# Mutating a nanobody against a Saccharopolyspora luciferase-like domain-containing protein

The target is a luciferase-like domain-containing protein from Saccharopolyspora: MALLDAALRQGRAKGGGDRYRFDEVPVIPTPVPSRAPFVLAVASPDSARLAARHGLPVLLSPVTDLPTKRAVLDAHAETAAEHGHQLDPRDNIDSSYFAVAEDTATARDLLTEGITELTLRAAQEGTPLLERPKPTPAQARDEAAQLADCHIAGDVRECRRLLAQRREALGIGRILLMPEGAGSREAALRTIRAAGEVFALF

The starting nanobody, numbered sequentially along its chain: QVQLQESGGGLVQAGGSLRLSCAASGTTSRIHTMGWYRQAPGKERELVAGISSGSEPYYADSVKSRFTISRDNAKNTVYLQMNSLKPEDTAVYYCAAFRLIFFAVEYWGQGTQVTVSS

This is the structural model for those sequences.
């Protein structure tokens, strides 16, 4: 992180370790100086502390509950203060899978089905550093069902209520809503179209 | 935040049994899939077994008929019953809490040594 941060902010890089060292060299092309252009995706207080040590805002995992998200933000803020960073909490981003349907039970069923499919696909793709589990459909569905309370799912009124609850609990003004978990292209598009009604009172 | 504490490791003769326990505390999330990884000397860490909060188990092929994973959700504790142990099962065993959807181990235990002598 320190080497990448120096390259992005200063246009120069310098480093060393146990096996080799190098003197400072220019980075070409040189980035435009600005606020840090990155937000670090985190799911645990430890990864939030890492982001805070480097002065980075965080993107909260869409599959963690509100108490865990609160703990992540608290660790981030505490560590930023310890390292002298003036991080604006409004630069942090919440995230959630998102489905709008005629009622909450239908919306939750859509997300459970969609997250099951995403889980099975993810198990077949990527190049993990650790041996990846190869879940059965039943195992994937079990996890998806256990995550049901982590999401923004329901009719328009319930989605508004859940969004307000998150804003109050987390103090964050930005959220990334992920409709691709809604199980089908048609359900995702319906959810996107309904989002205008969810936000109409803002 | 979740903290994971393993217990039950030790020295056992080939053909013997051990039961590992992993207690989770801090309990801000009980929805993790929990399980065990192991790392033998000179080898990469590998998945051994996992179990969801709905009690659906997963096993690596190398241990499937010999090991049994179980979960007590009321105690936030996962157990690995290891039977018919072989010298090849000698490793440090790590408890883990992870997600299947992104395959991310979010929390690790400190590890417990299992040594199987011949």
């Amino acid at each position: 992180m320190a080497l990448l941060d120096a390259a992005l902010r200063q246009g120069r890089a310098k480093g060393g370790g146990d096996r080799y060292r190098f003197d400072e060299v220019p980075v070409i092309p040189t980035p435009v100086p600005s606020r840090a252009p990155f937000v670090l995706a985190v799911a645990s207080p430890d990864s939030a502390r890492l982001a805070a040590r480097h002065g980075l805002p965080v993107l909260l995992s869409p599959v963690t509950d509100l108490p865990t998200k609160r703990a992540v933000l608290d660790a981030h803020a505490e560590t930023a203060a310890e390292h002298g960073h003036q991080l604006d909490p409004r630069d942090n981003i919440d995230s959630s899978y998102f489905a709008v349907a005629e009622d909450t039970a239908t919306a939750r069923d859509l997300l459970t089905e969609g997250i099951t499919e995403l889980t099975l696909r993810a198990a077949q793709e990527g190049t993990p550093l650790l041996e990846r589990p190869k879940p059965t459909p039943a195992q994937a569905r079990d996890e998806a069902a256990q995550l049901a309370d982590c999401h923004i799912a329901g009719d328009v009124r319930e989605c508004r209520r859940l969004l307000a609850q998150r804003r109050e609990a987390l103090g964050i003004g930005r959220i990334l809503l992920m409709p691709e978990g809604a199980g089908s292209r048609e359900a995702a598009l319906r959810t996107i179209r309904a989002a205008g009604e969810v936000f109409a009172l803002f | 935040q979740v903290q994971l504490q393993e217990s039950g490791g030790g020295l056992v003769q080939a053909g013997g049994s051990l039961r590992l326990s992993c207690a989770a505390s801090g309990t801000t999330s009980r929805i993790h899939t929990m399980g065990w990884y192991r790392q033998a000397p000179g080898k990469e860490r590998e998945l051994v077994a996992g179990i969801s909060s709905g009690s659906e188990p997963y096993y690596a092929d190398s241990v499937k008929s010999r090991f049994t994973i179980s979960r007590d959700n009321a105690k936030n504790t996962v157990y690995l019953q290891m039977n018919s142990l072989k010298p090849e099962d000698t490793a440090v065993y790590y408890c883990a809490a992870f997600r299947l959807i992104f395959f991310a181990v979010e929390y690790w235990g400190q590890g417990t040594q299992v040594t199987v002598s011949s």

All structures and binding effects here are computed, and none has been checked by experiment.

## CDR2 and the middle of CDR3

The first design combines Y58W and I101V, and the predicted verdict is a badly impaired binder. In the starting nanobody, Y58 in CDR2 rests on target P133 and Q139. I101 in CDR3 sits among target V63, Y97, I115 and T119, its backbone hydrogen bonded to E143. The variant cannot be placed reliably, so neither mutation can be singled out.

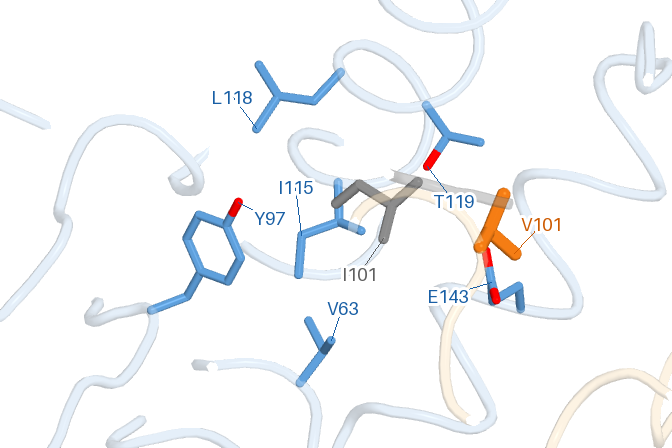
I101V, overlaid on the earlier pose near target V63, Y97 and I115, with the old side chain gray, the new one orange and target residues blue. Here and below, any dashes link polar atoms that lie close in one sampled model; the description keeps to bonds found in a majority of the models.

In predicted binding, R30I with I101V is neither a gain nor a loss, and the start remains the running best. R30 in CDR1 has no stable partner, and I30 only grazes target Q146. The shorter V101 keeps target V63, I115 and the E143 bond but loses Y97 and T119, so this pocket apparently tolerates a smaller branched side chain.

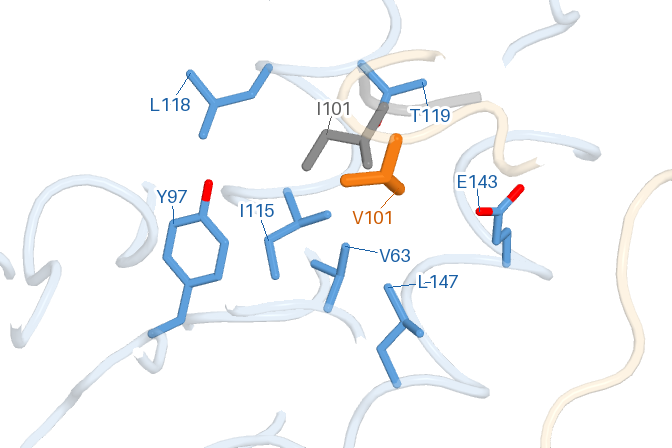
I101V beside target V63, I115 and E143.

Our model suggests that Y58R with V105L severely hinders recognition of the target. No dependable pose emerges. Arginine removes the ring lying against target P133, while leucine enlarges a CDR3 residue that only brushes target L130. Either could be responsible.

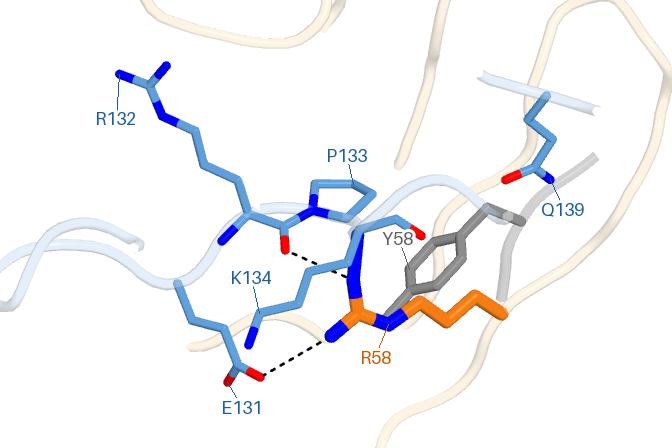
Y58R near target R132, P133 and Q139.

With Y58H and L100I, predicted binding worsens sharply, and the placement is uncertain. Histidine offers target P133 a smaller, more polar ring. L100 in CDR3 touches target P133, Q139 and E143, and branching closer to the backbone might disturb its main-chain hydrogen bond to E143.

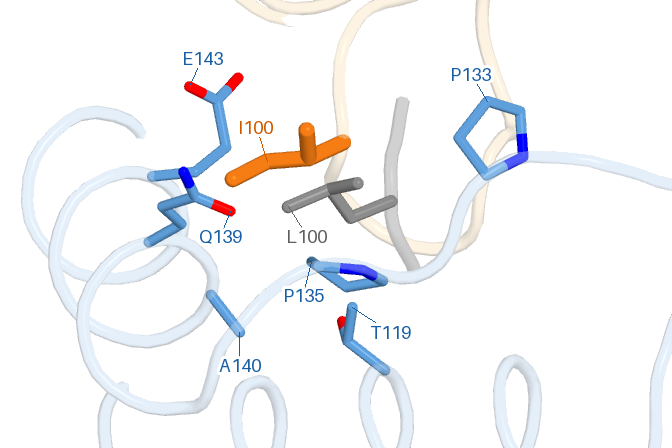
L100I among target P133, Q139 and E143.

The model suggests that S52A with I101L leaves affinity far lower than before. Alanine removes the CDR2 hydroxyl that bonds to target D142, and leucine changes the shape presented to the pocket around target V63 without changing the volume. With no trustworthy complex, the two effects cannot be separated.

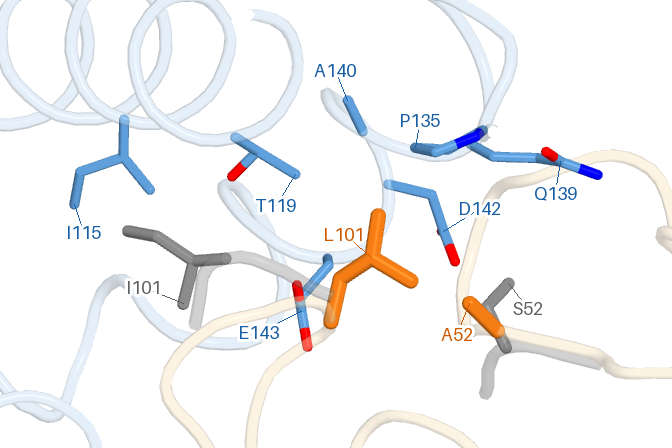
I101L and S52A overlaid on the earlier pose, with target I115, T119, D142 and E143.

## Along CDR3

Versus the running best, the R99N and L100K variant is probably a much weaker binder. R99 bonds to the backbone of target V63 and lies against V63 and L147, a reach asparagine may lack. Lysine could in principle pair with target E143, but the model finds no settled arrangement that shows it.

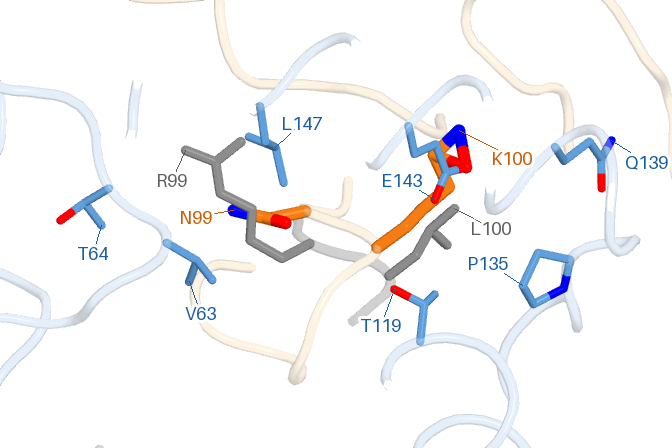
L100K and R99N near target V63, E143 and L147.

For I101N with F102L, the predicted verdict is a severely impaired binder with no clear docking position. Asparagine puts a polar amide into I101's largely hydrophobic pocket, and leucine removes the ring that F102 lays against target P62, V63 and Y97. Both plausibly weaken the same nonpolar patch.

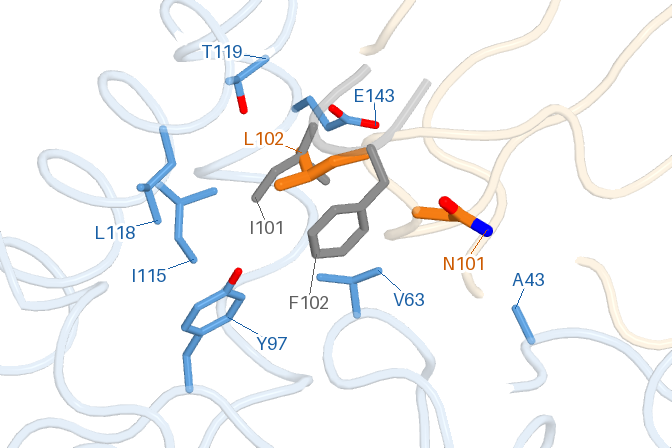
I101N and F102L overlaid on the earlier pose, with target V63, Y97 and I115.

In modeled binding, F102H with F103Y is a big step backward. F103 normally contacts target L130, R132 and P133. Both rings become more polar, which may be costly against these largely nonpolar surfaces, though the pose is too uncertain to tell.

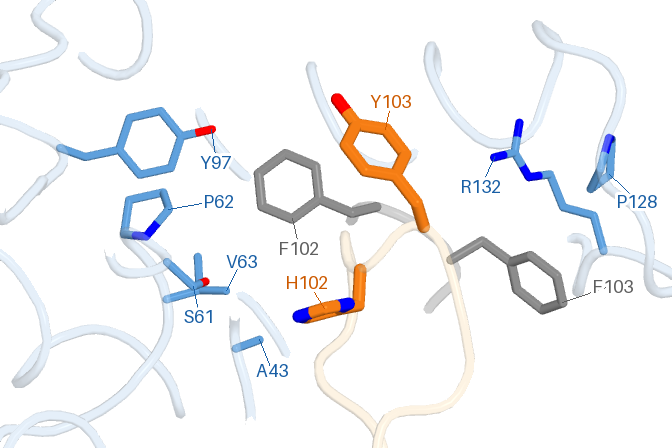
F103Y and F102H overlaid on the earlier pose, with target P62, V63, Y97 and R132.

Our model suggests that T28Y with F102Y hinders recognition. In CDR1, Y28 gives up threonine's hydrogen bond to target T68 and barely reaches D65. Y102 bonds to target S61 and keeps V63, but leaves P62 and Y97. Binder L100 and F103 also lose target P133 and L130, respectively. The new hydrogen bond seems too little to cover these losses.

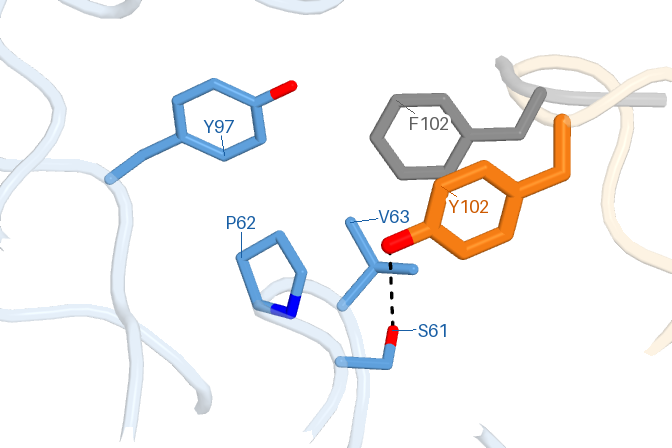
F102Y beside target S61, P62, V63 and Y97.

With R99V and I101L, predicted binding drops steeply. Valine has no side-chain donor to replace R99's bond to target V63, and leucine again reshapes the pocket residue. The model gives no credible complex in which to weigh them.

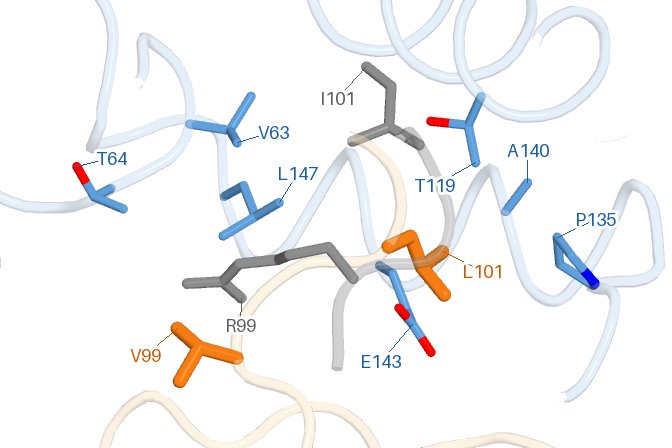
I101L and R99V near target V63, T119, E143 and L147.

The model suggests that F103G with V105I leaves affinity much lower, with the nanobody's position unresolved. Glycine strips the ring from the target's L130 to P133 loop and may loosen CDR3. That looks more disruptive than one extra carbon at binder position 105, but neither is tried alone.

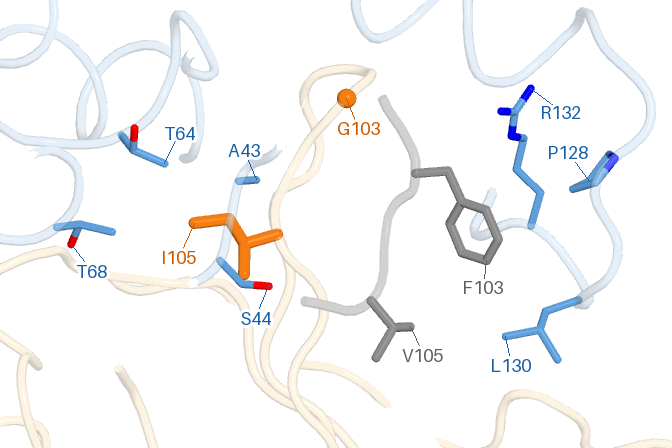
F103G and V105I overlaid on the earlier pose, with target L130 and R132.

The P57Q and R99V variant is probably far weaker than the running best, which is still the starting nanobody. P57 in CDR2 makes a backbone hydrogen bond to target Q139, and glutamine removes its rigidity. Valine again shortens binder position 99, and again no convincing pose results.

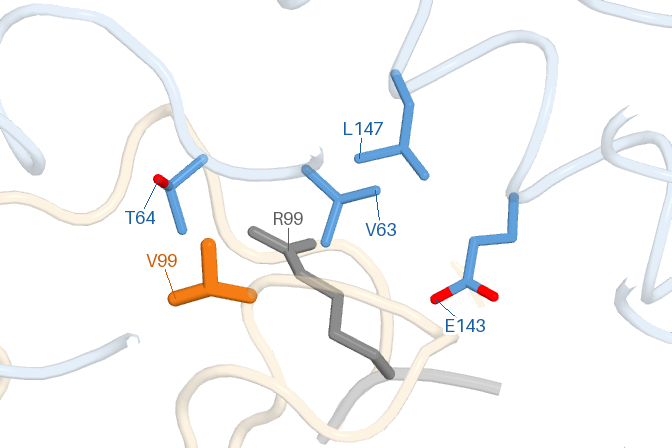
R99V overlaid on the earlier pose, with target V63, E143 and L147.

## CDR1, CDR2 and their CDR3 neighbors

For I31P with Y58W, the predicted verdict is an improved binder, and it becomes the running best. I31 in CDR1 lightly touches target V63, Q146, L147 and C150, whereas P31 skims only Q146. W58 keeps target P133 but loses Q139. The notable gain is next door to the proline, where binder R30 now forms salt bridges with target D65 and D149 and touches C150, even as binder R99 lets go of target V63.

Proline may set CDR1 in a more useful shape, though the credit belongs to the pair. Tryptophan at 58 is evidently acceptable here, so the first design's collapse probably depends on context.

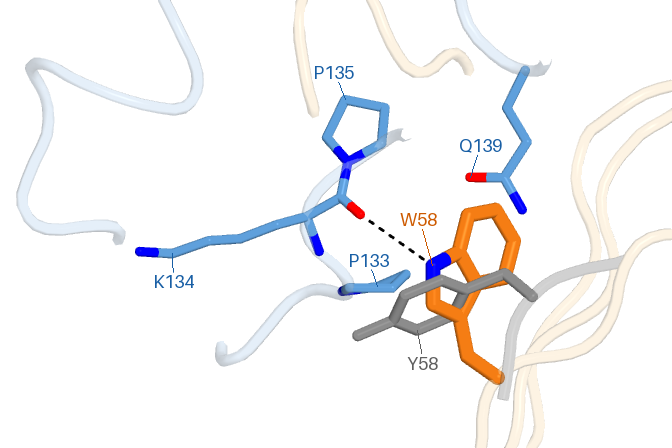
Y58W beside target P133, P135 and Q139.

In predicted binding, S53D with E106T is a step backward from this new running best. D53 loses serine's hydrogen bond to target Q146 and brings negative charge toward an already acidic helix. In CDR3, T106 loses E106's contact with target A43 and its backbone bond to S44, only brushing both. Binder R30 also loses its salt bridge to target D149.

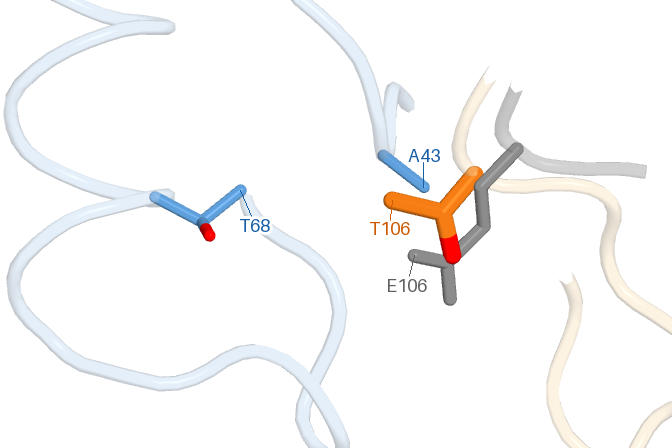
E106T near target A43 and T68.

Our model suggests that W58F with I101P greatly hinders recognition, leaving no reliable pose. Phenylalanine shrinks the ring on target P133. Proline has no backbone NH, so it likely breaks the main-chain bond from binder position 101 to target E143, besides constraining CDR3.

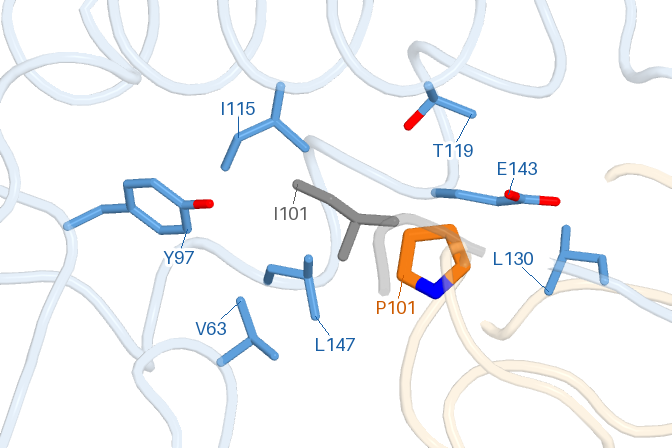
I101P among target V63, I115, T119 and E143.

With R30H and R99L, predicted binding worsens greatly, and the docking is indeterminate. Histidine is unlikely to reproduce R30's salt bridges to target D65 and D149, while leucine removes a positive charge beside target E143. Either loss could matter on this acidic surface.

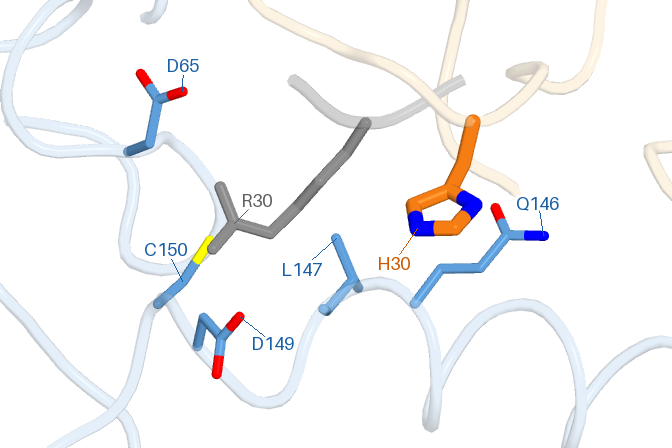
R30H near target D65, Q146, D149 and C150.

The model suggests that G54H with I101L leaves affinity far lower. G54 in CDR2 just touches target D142 and Q146, where there may be little room for a ring. I101L has now lost a well-defined pose with each of its partners, which casts suspicion on leucine's shape without isolating it.

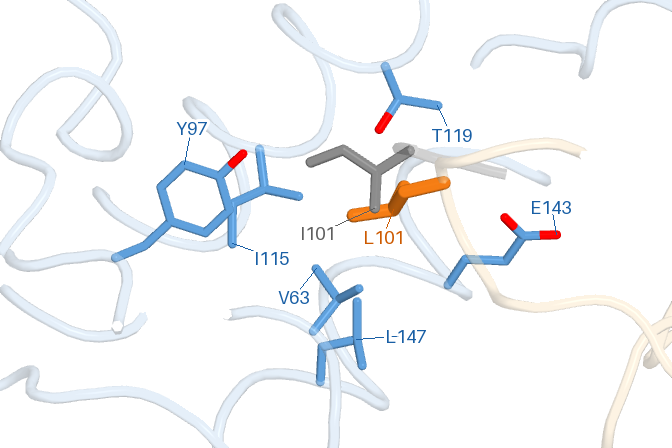
I101L among target V63, Y97, I115 and T119.

Versus the running best, the R30I and S52G variant is probably the stronger binder, and both mutations are kept. I30 gives up the salt bridges but nestles against target D65, Q146, L147 and C150. G52 drops serine's contact with target Q139 and has no lasting partner. Elsewhere, binder Q1 gains a hydrogen bond to target D46, and the backbone of binder S29 gains one to target D65.

Nonpolar contact apparently can replace charge at position 30. I30 hardly touches the target in the second design, so P31 may help position it, although the other mutations differ too.

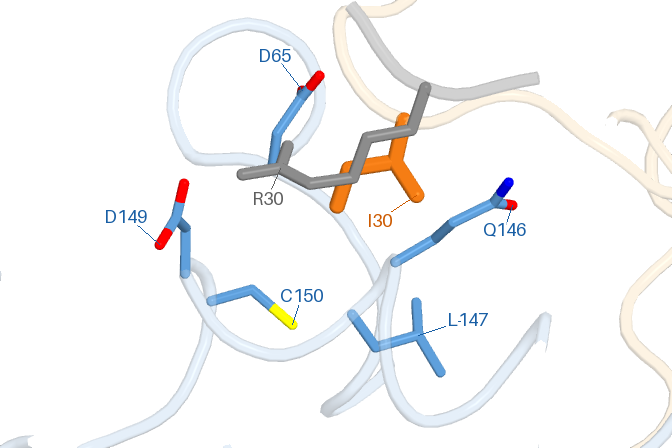
R30I beside target D65, Q146, L147 and C150.

## What this target wants from a binder

The best design overall carries R30I, I31P, S52G and Y58W, and is predicted to bind far better than the start, with a confidently modeled interface: QVQLQESGGGLVQAGGSLRLSCAASGTTSIPHTMGWYRQAPGKERELVAGIGSGSEPWYADSVKSRFTISRDNAKNTVYLQMNSLKPEDTAVYYCAAFRLIFFAVEYWGQGTQVTVSS

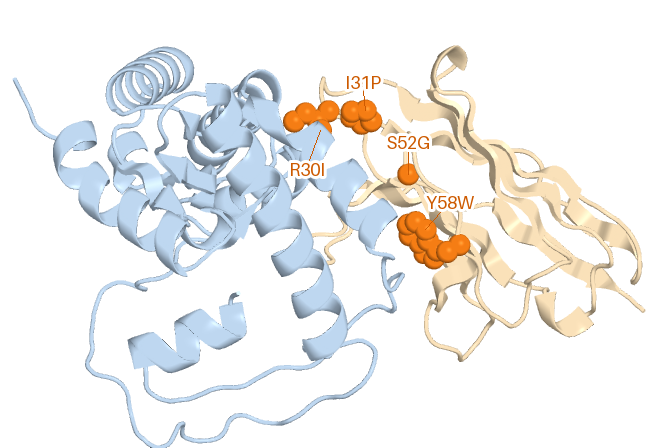
The final complex, with the target pale blue, the binder pale orange and the side chains that differ from the start as orange spheres.

The predictions favor keeping the hydrophobic center of CDR3. Binder I101 fills the pocket of target V63, I115, L118 and T119, F102 covers target P62, V63 and Y97, and F103 lies against target R132. The backbones of binder L100 and I101 bond to target E143, with R99 alongside. Valine can be tolerated at 101, but every design that replaces R99, L100, F102 or F103 scores worse.

Around that center, the predictions favor I30 with P31 in CDR1, facing the target's Q146 to C150 stretch. In CDR2 they favor glycines at 52 and 54, serine at 53 to bond with target Q146, and a large aromatic at 58, such as tryptophan, over target P133. Framework residues Y37, L47 and W108 hold the target's L130 to P133 loop.

The predictions argue against leucine, asparagine or proline at binder position 101, polar rings at 102 and 103, aspartate at 53, and arginine, histidine or phenylalanine at 58. Since all mutations come in pairs, these preferences are inferences about combinations.